# Fitting a minibinder to a proline-rich loop of a DUF2190 family protein

The target, a DUF2190 family protein: MSNFVPVTPSLGFPPIASSNADGAIAGRSSYGPWLGRTIEAIDATYGNGEFIFLKGVADTEVGSAVLYNPDDWSTSLLAANDIGSVAIAMSANGANKGGWYQIRGKAVVKAGTVSDNGNVYSTATAGTLDDAVVAGDRVKNAKFASANGTPSAGLAEIEIDHPFVDDAVAA

The starting minibinder, 73 residues long: SFIFKYLYEKLKEYHPDRKELIEIAKKVANGDMSLDEAIKKLKKIVKENPEDWNAQTLLIYYENADLYDALYQ

The site consists mostly of loops. The target's stretch from V5 to P15 offers prolines, the hydrophobic L11 and F13, and backbone groups able to form hydrogen bonds. The target's S18 and R28, its helical W34 and its strand residue I42 also belong to the site.

All structures and outcomes here come from computation, not from experiment. Each candidate is made from the template, the best design so far, and compared with it. The first template is the starting design, which has no reliably predicted pose. Residues belong to the binder unless marked as the target's.

## Helices 1 and 4 along the loop

Candidate 1 changes Y to H at position 61 and ranks better, becoming the template. A defined complex emerges, in which H61 on helix 4 rests against target P9 and S10 and hydrogen-bonds to the latter's backbone. The smaller ring may fit these surroundings more easily, though there is no earlier pose for comparison.

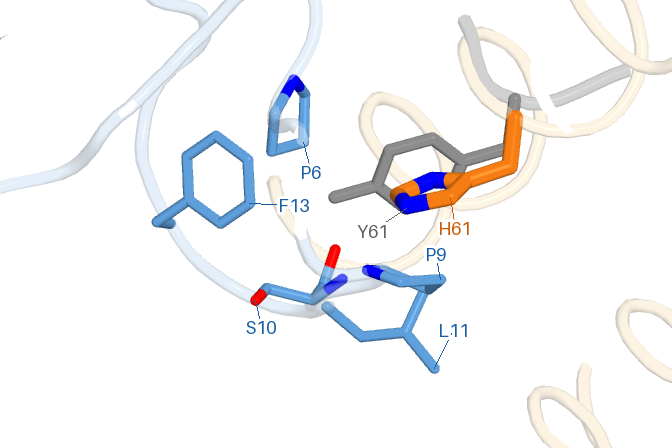
Y to H at position 61, with the old side chain gray, the new one orange and target residues, including P9 and S10, blue. These views use one predicted model apiece and draw its polar contacts as dashes; the text goes by what most predictions agree on, which may be fewer bonds.

Candidate 2, with W to I at position 53 and L to V at position 67, ranks far worse. In the template, these helix 4 residues cover separate patches: W53 meets target G12, F13 and P14, and L67 meets target I42. Shrinking both leaves no dependable pose, probably through lost hydrophobic contact.

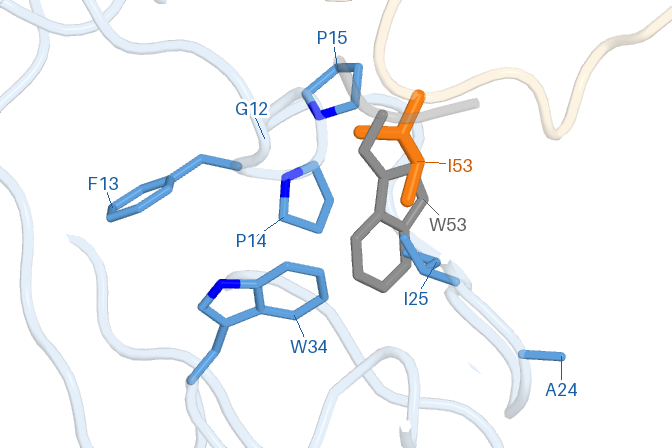
W to I at position 53, with target F13, P14, I25 and W34.

In candidate 3, I to M at position 3 is expected to make little difference, and the template stays. Either side chain reaches from helix 1 to target P9. New contacts of Y68 with target V5 and L71 with target I42 bring no evident benefit.

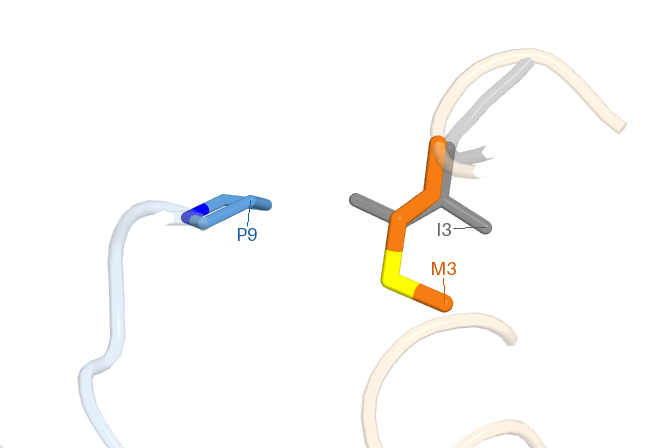
I to M at position 3, with target P9.

Candidate 4 changes only W to E at position 53 and is expected to reduce affinity sharply. The binder can no longer be placed with confidence. A carboxylate is presumably a poor substitute for a broad indole against target F13 and P14.

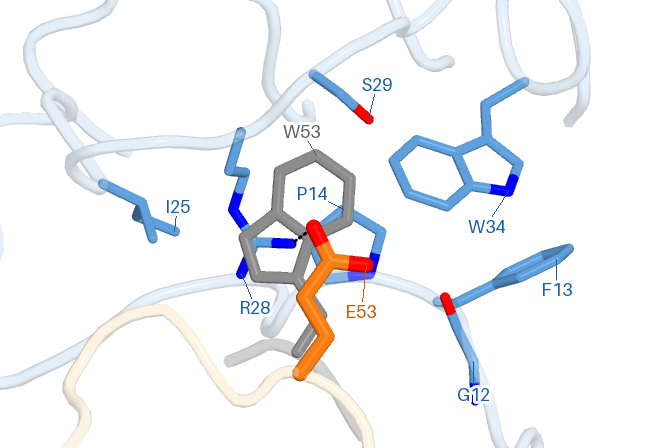
W to E at position 53, with target F13, P14, R28 and W34.

Candidate 5 combines Y to G at position 6, L to V at position 7 and N to Y at position 64, and ranks far worse. The original residues touch target P9, L11 and V5, respectively; afterwards the pose is uncertain. Glycine and valine may weaken helix 1 and its packing, or tyrosine may crowd target V5.

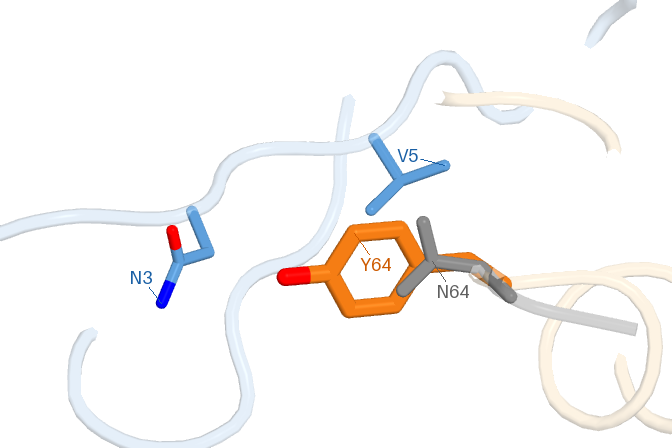
N to Y at position 64, with target N3 and V5.

T to W at position 57 and H to W at position 61, in candidate 6, are expected to hurt greatly. T57 lies against target L11 and F13 and bonds to the backbone of target G12, while H61 bonds to that of target S10. No credible pose survives, suggesting that this close-fitting stretch cannot hold both indoles.

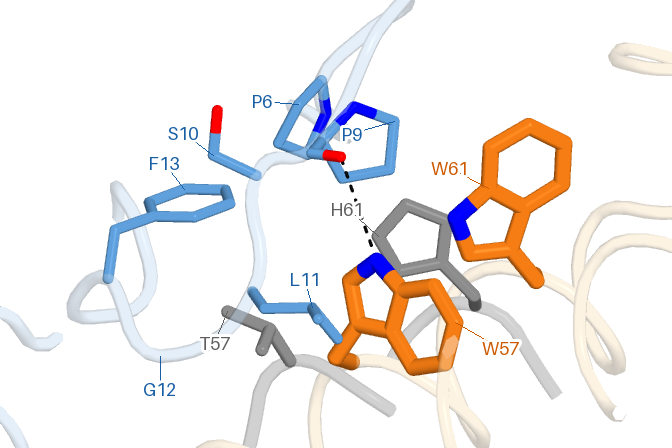
T to W at position 57 and H to W at position 61, with target P9 through F13.

## Polar groups around the target's backbone and R28

Candidate 7 carries K to Q at position 10 and N to E at position 54, and is expected to enhance affinity. Both changes enter the template. Position 10 only grazes target L11 with either residue. Position 54 trades a hydrogen bond to the backbone of target G12 for packing there and a salt bridge with target R28. That charge pair is the likelier cause, although it is not tested alone.

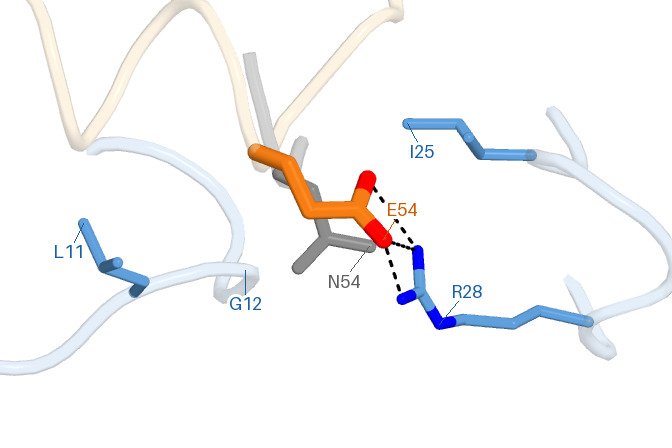
N to E at position 54, with target G12 and R28.

Candidate 8, with Q to E at position 56 and T to N at position 57, ranks worse. E56 stays against target P15 and adds a hydrogen bond to target S18. N57 bonds to the backbone of target L11 and F13 instead of G12. However, W53 shifts contact from target G12 to R28, and Y68 stops packing against target P6. These shifts may outweigh the new bonds.

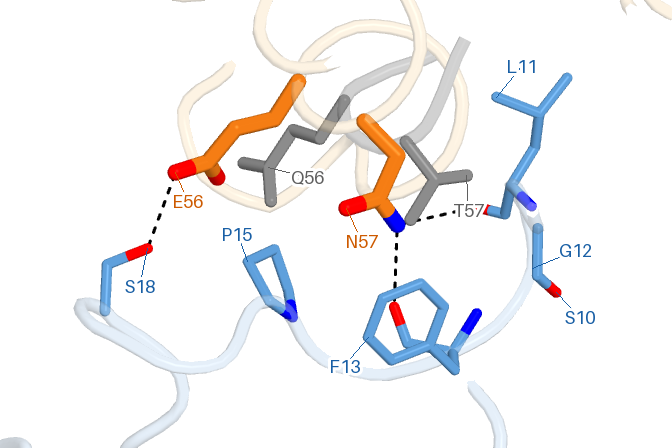
T to N at position 57 and Q to E at position 56, with target L11, F13, P15 and S18.

Candidate 9 changes D to Y at position 17, Y to K at position 68 and Y to I at position 72, and is expected to hurt severely. D17 has no lasting target contact, but both tyrosines lean on target P9, and they bond to the backbone of target P6 and V7, respectively. Their removal plausibly explains why the pose becomes unreliable.

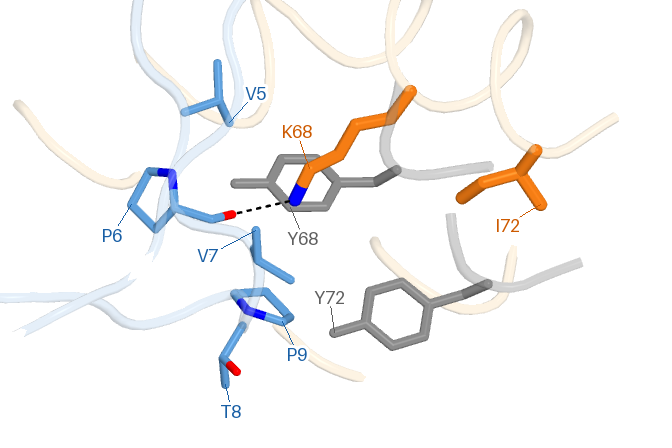
Y to K at position 68 and Y to I at position 72, with target V5 through P9.

Candidate 10 joins Q to E at position 56 and T to N at position 57 with H to Y at position 61. It ranks better and becomes the template. E56 and N57 form the hydrogen bonds seen in candidate 8. Y61 keeps the histidine's contacts and extends to target P6 and L11. Elsewhere, E54 gains target L11, while I3 loses target P9 and W53 loses target G12.

Only position 61 separates this candidate from candidate 8, so tyrosine is preferred beside E56 and N57, although histidine ranks better in the starting sequence. The best ring appears to depend on its neighbors.

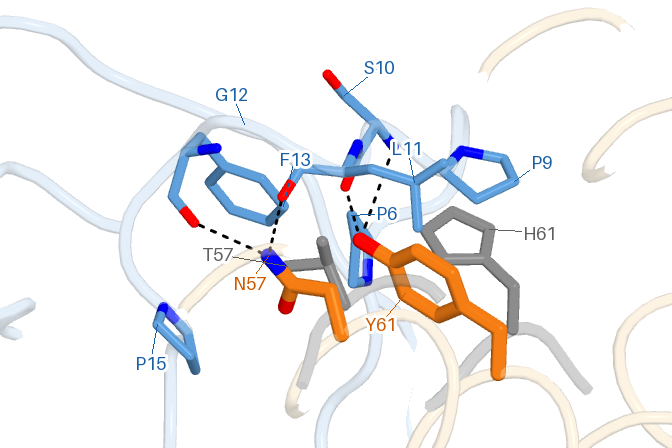
H to Y at position 61 and T to N at position 57, with target P6, P9, S10, L11 and F13.

In candidate 11, Y to E at position 14 and R to E at position 18 are expected to help, and both are carried forward. Neither old residue touches the target steadily, nor does E14. E18, in a loop, forms a salt bridge with target R28, so replacing a like charge with an opposite one probably contributes. Helix 1 also adjusts: I3 regains target P9, and Q10 bonds to the backbone of target P9 and L11, while Y6 loses its bond to target P9.

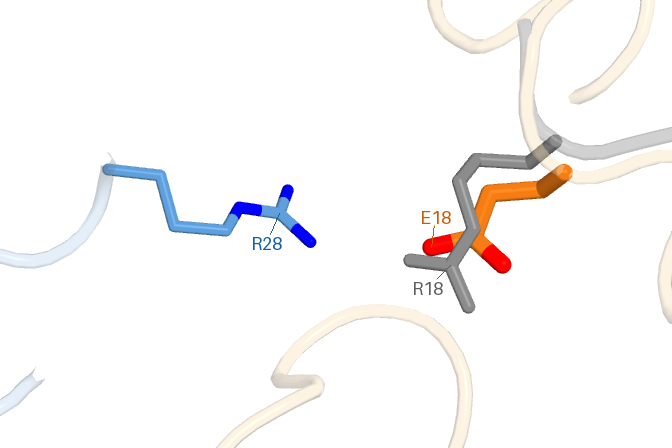
R to E at position 18, with target R28.

## The hydrophobic surfaces at target L11, F13 and I42

Candidate 12, with L to E at position 7 and L to T at position 71, ranks far worse. The leucines cover target L11 and I42, respectively, and their replacements yield no trustworthy pose. Charged or small polar groups probably match these nonpolar partners poorly.

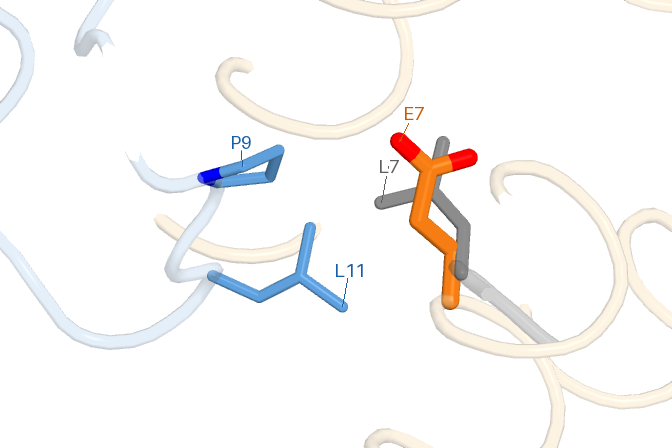
L to E at position 7, with target P9 and L11.

Candidate 13 changes L to Y at positions 11 and 71 and is expected to reduce affinity greatly. Y11 still meets target L11, and Y71 reaches target V7 as well as I42. Despite other added contacts, L7 leaves target L11 and Q10 loses its backbone bonds, suggesting that the extra bulk displaces helix 1.

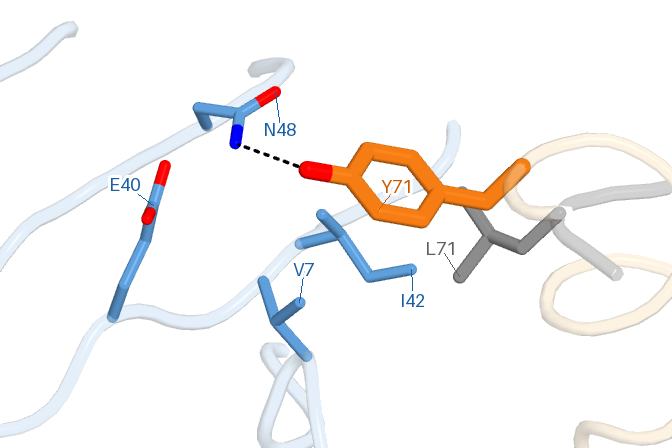
L to Y at position 71, with target V7 and I42.

Candidate 14 brings E to Y at position 56, N to F at position 57 and L to I at position 71, and ranks far worse. Both rings find packing around target P15, but the hydrogen bonds to target S18, L11 and F13 disappear. I71 loses steady contact with target I42, and D52 loses its salt bridge with target R28. Added nonpolar contact apparently cannot repay these losses.

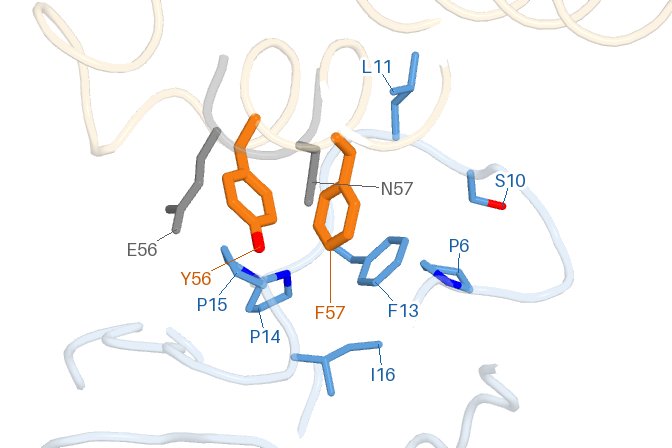
N to F at position 57 and E to Y at position 56, with target P6, F13, P14 and P15.

Q to T at position 10 and W to E at position 53, in candidate 15, are expected to hurt badly. T10 touches target L11 but lacks the glutamine's backbone bonds. W53 spans target F13, P14, P15, I25, S29 and W34, whereas E53 abandons that surface for target G12 and R28. It forms a salt bridge with the arginine as D52 loses its own, which probably leaves little compensation for the missing indole.

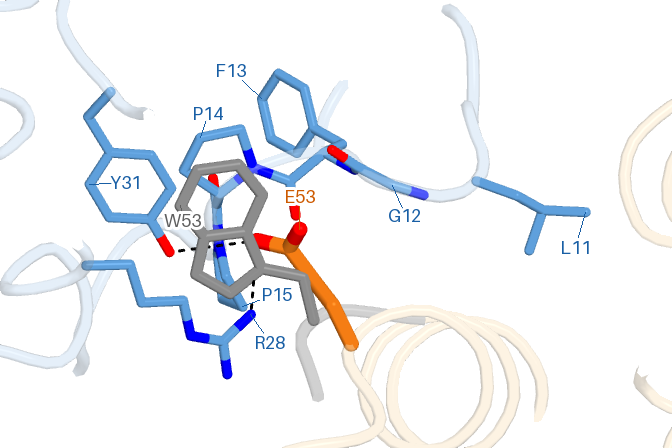
W to E at position 53, with target G12, F13, P14, P15 and R28.

Candidate 16, with L to I at position 11 and H to Y at position 15, ranks worse. I11 retains contact with target L11, while loop position 15 exchanges that contact for a hydrogen bond to the backbone of target G12. Poorer coverage of the target leucine, or isoleucine's lower helix propensity, may be responsible.

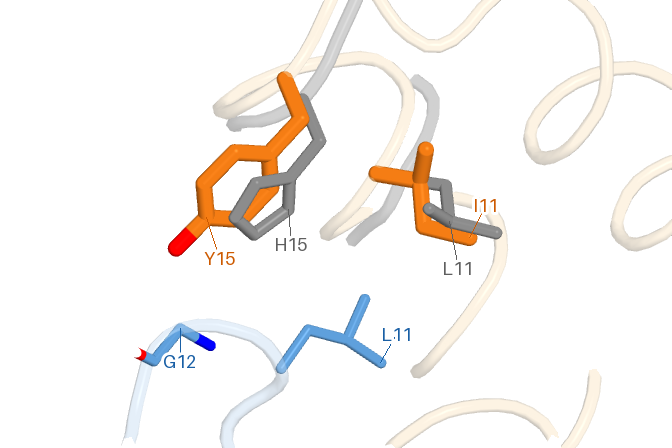
H to Y at position 15 and L to I at position 11, with target L11 and G12.

## The whole interface

Candidate 11 is the best overall, ranking far better than the start and having a confidently predicted interface. It differs from the start by Q10, E14, E18, E54, E56 and N57.

Its sequence: SFIFKYLYEQLKEEHPDEKELIEIAKKVANGDMSLDEAIKKLKKIVKENPEDWEAENLLIYYENADLYDALYQ

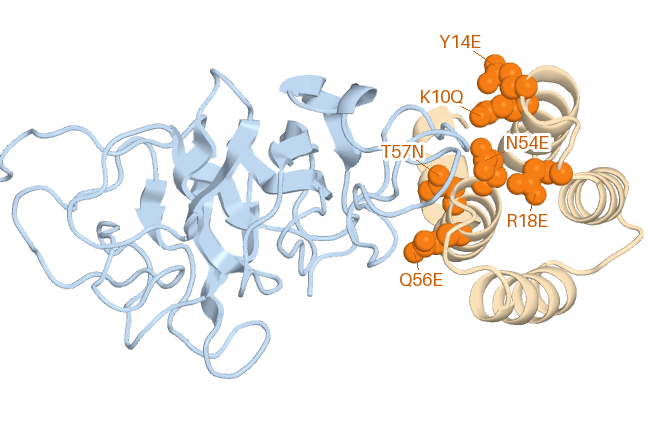
The final complex, with the target pale blue, the binder pale orange and side chains that differ from the start as orange spheres.

The predictions favor tryptophan at position 53 over the patch around target F13, leucines at 7 and 11 against target L11, and leucines at 67 and 71 against target I42. Along the target's backbone they favor amides at 10 and 57 and tyrosines at 61, 68 and 72, with E56, N57 and Y61 best taken together. Near target R28 they favor acidic residues at 18, 52 and 54. Most of these preferences are inferred from combined changes, although the value of W53 over glutamate is seen in isolation.

Position 3 tolerates methionine, but the predictions discourage shrinking or charging the main hydrophobic residues, and adding bulky rings at the expense of hydrogen bonds to the target's backbone.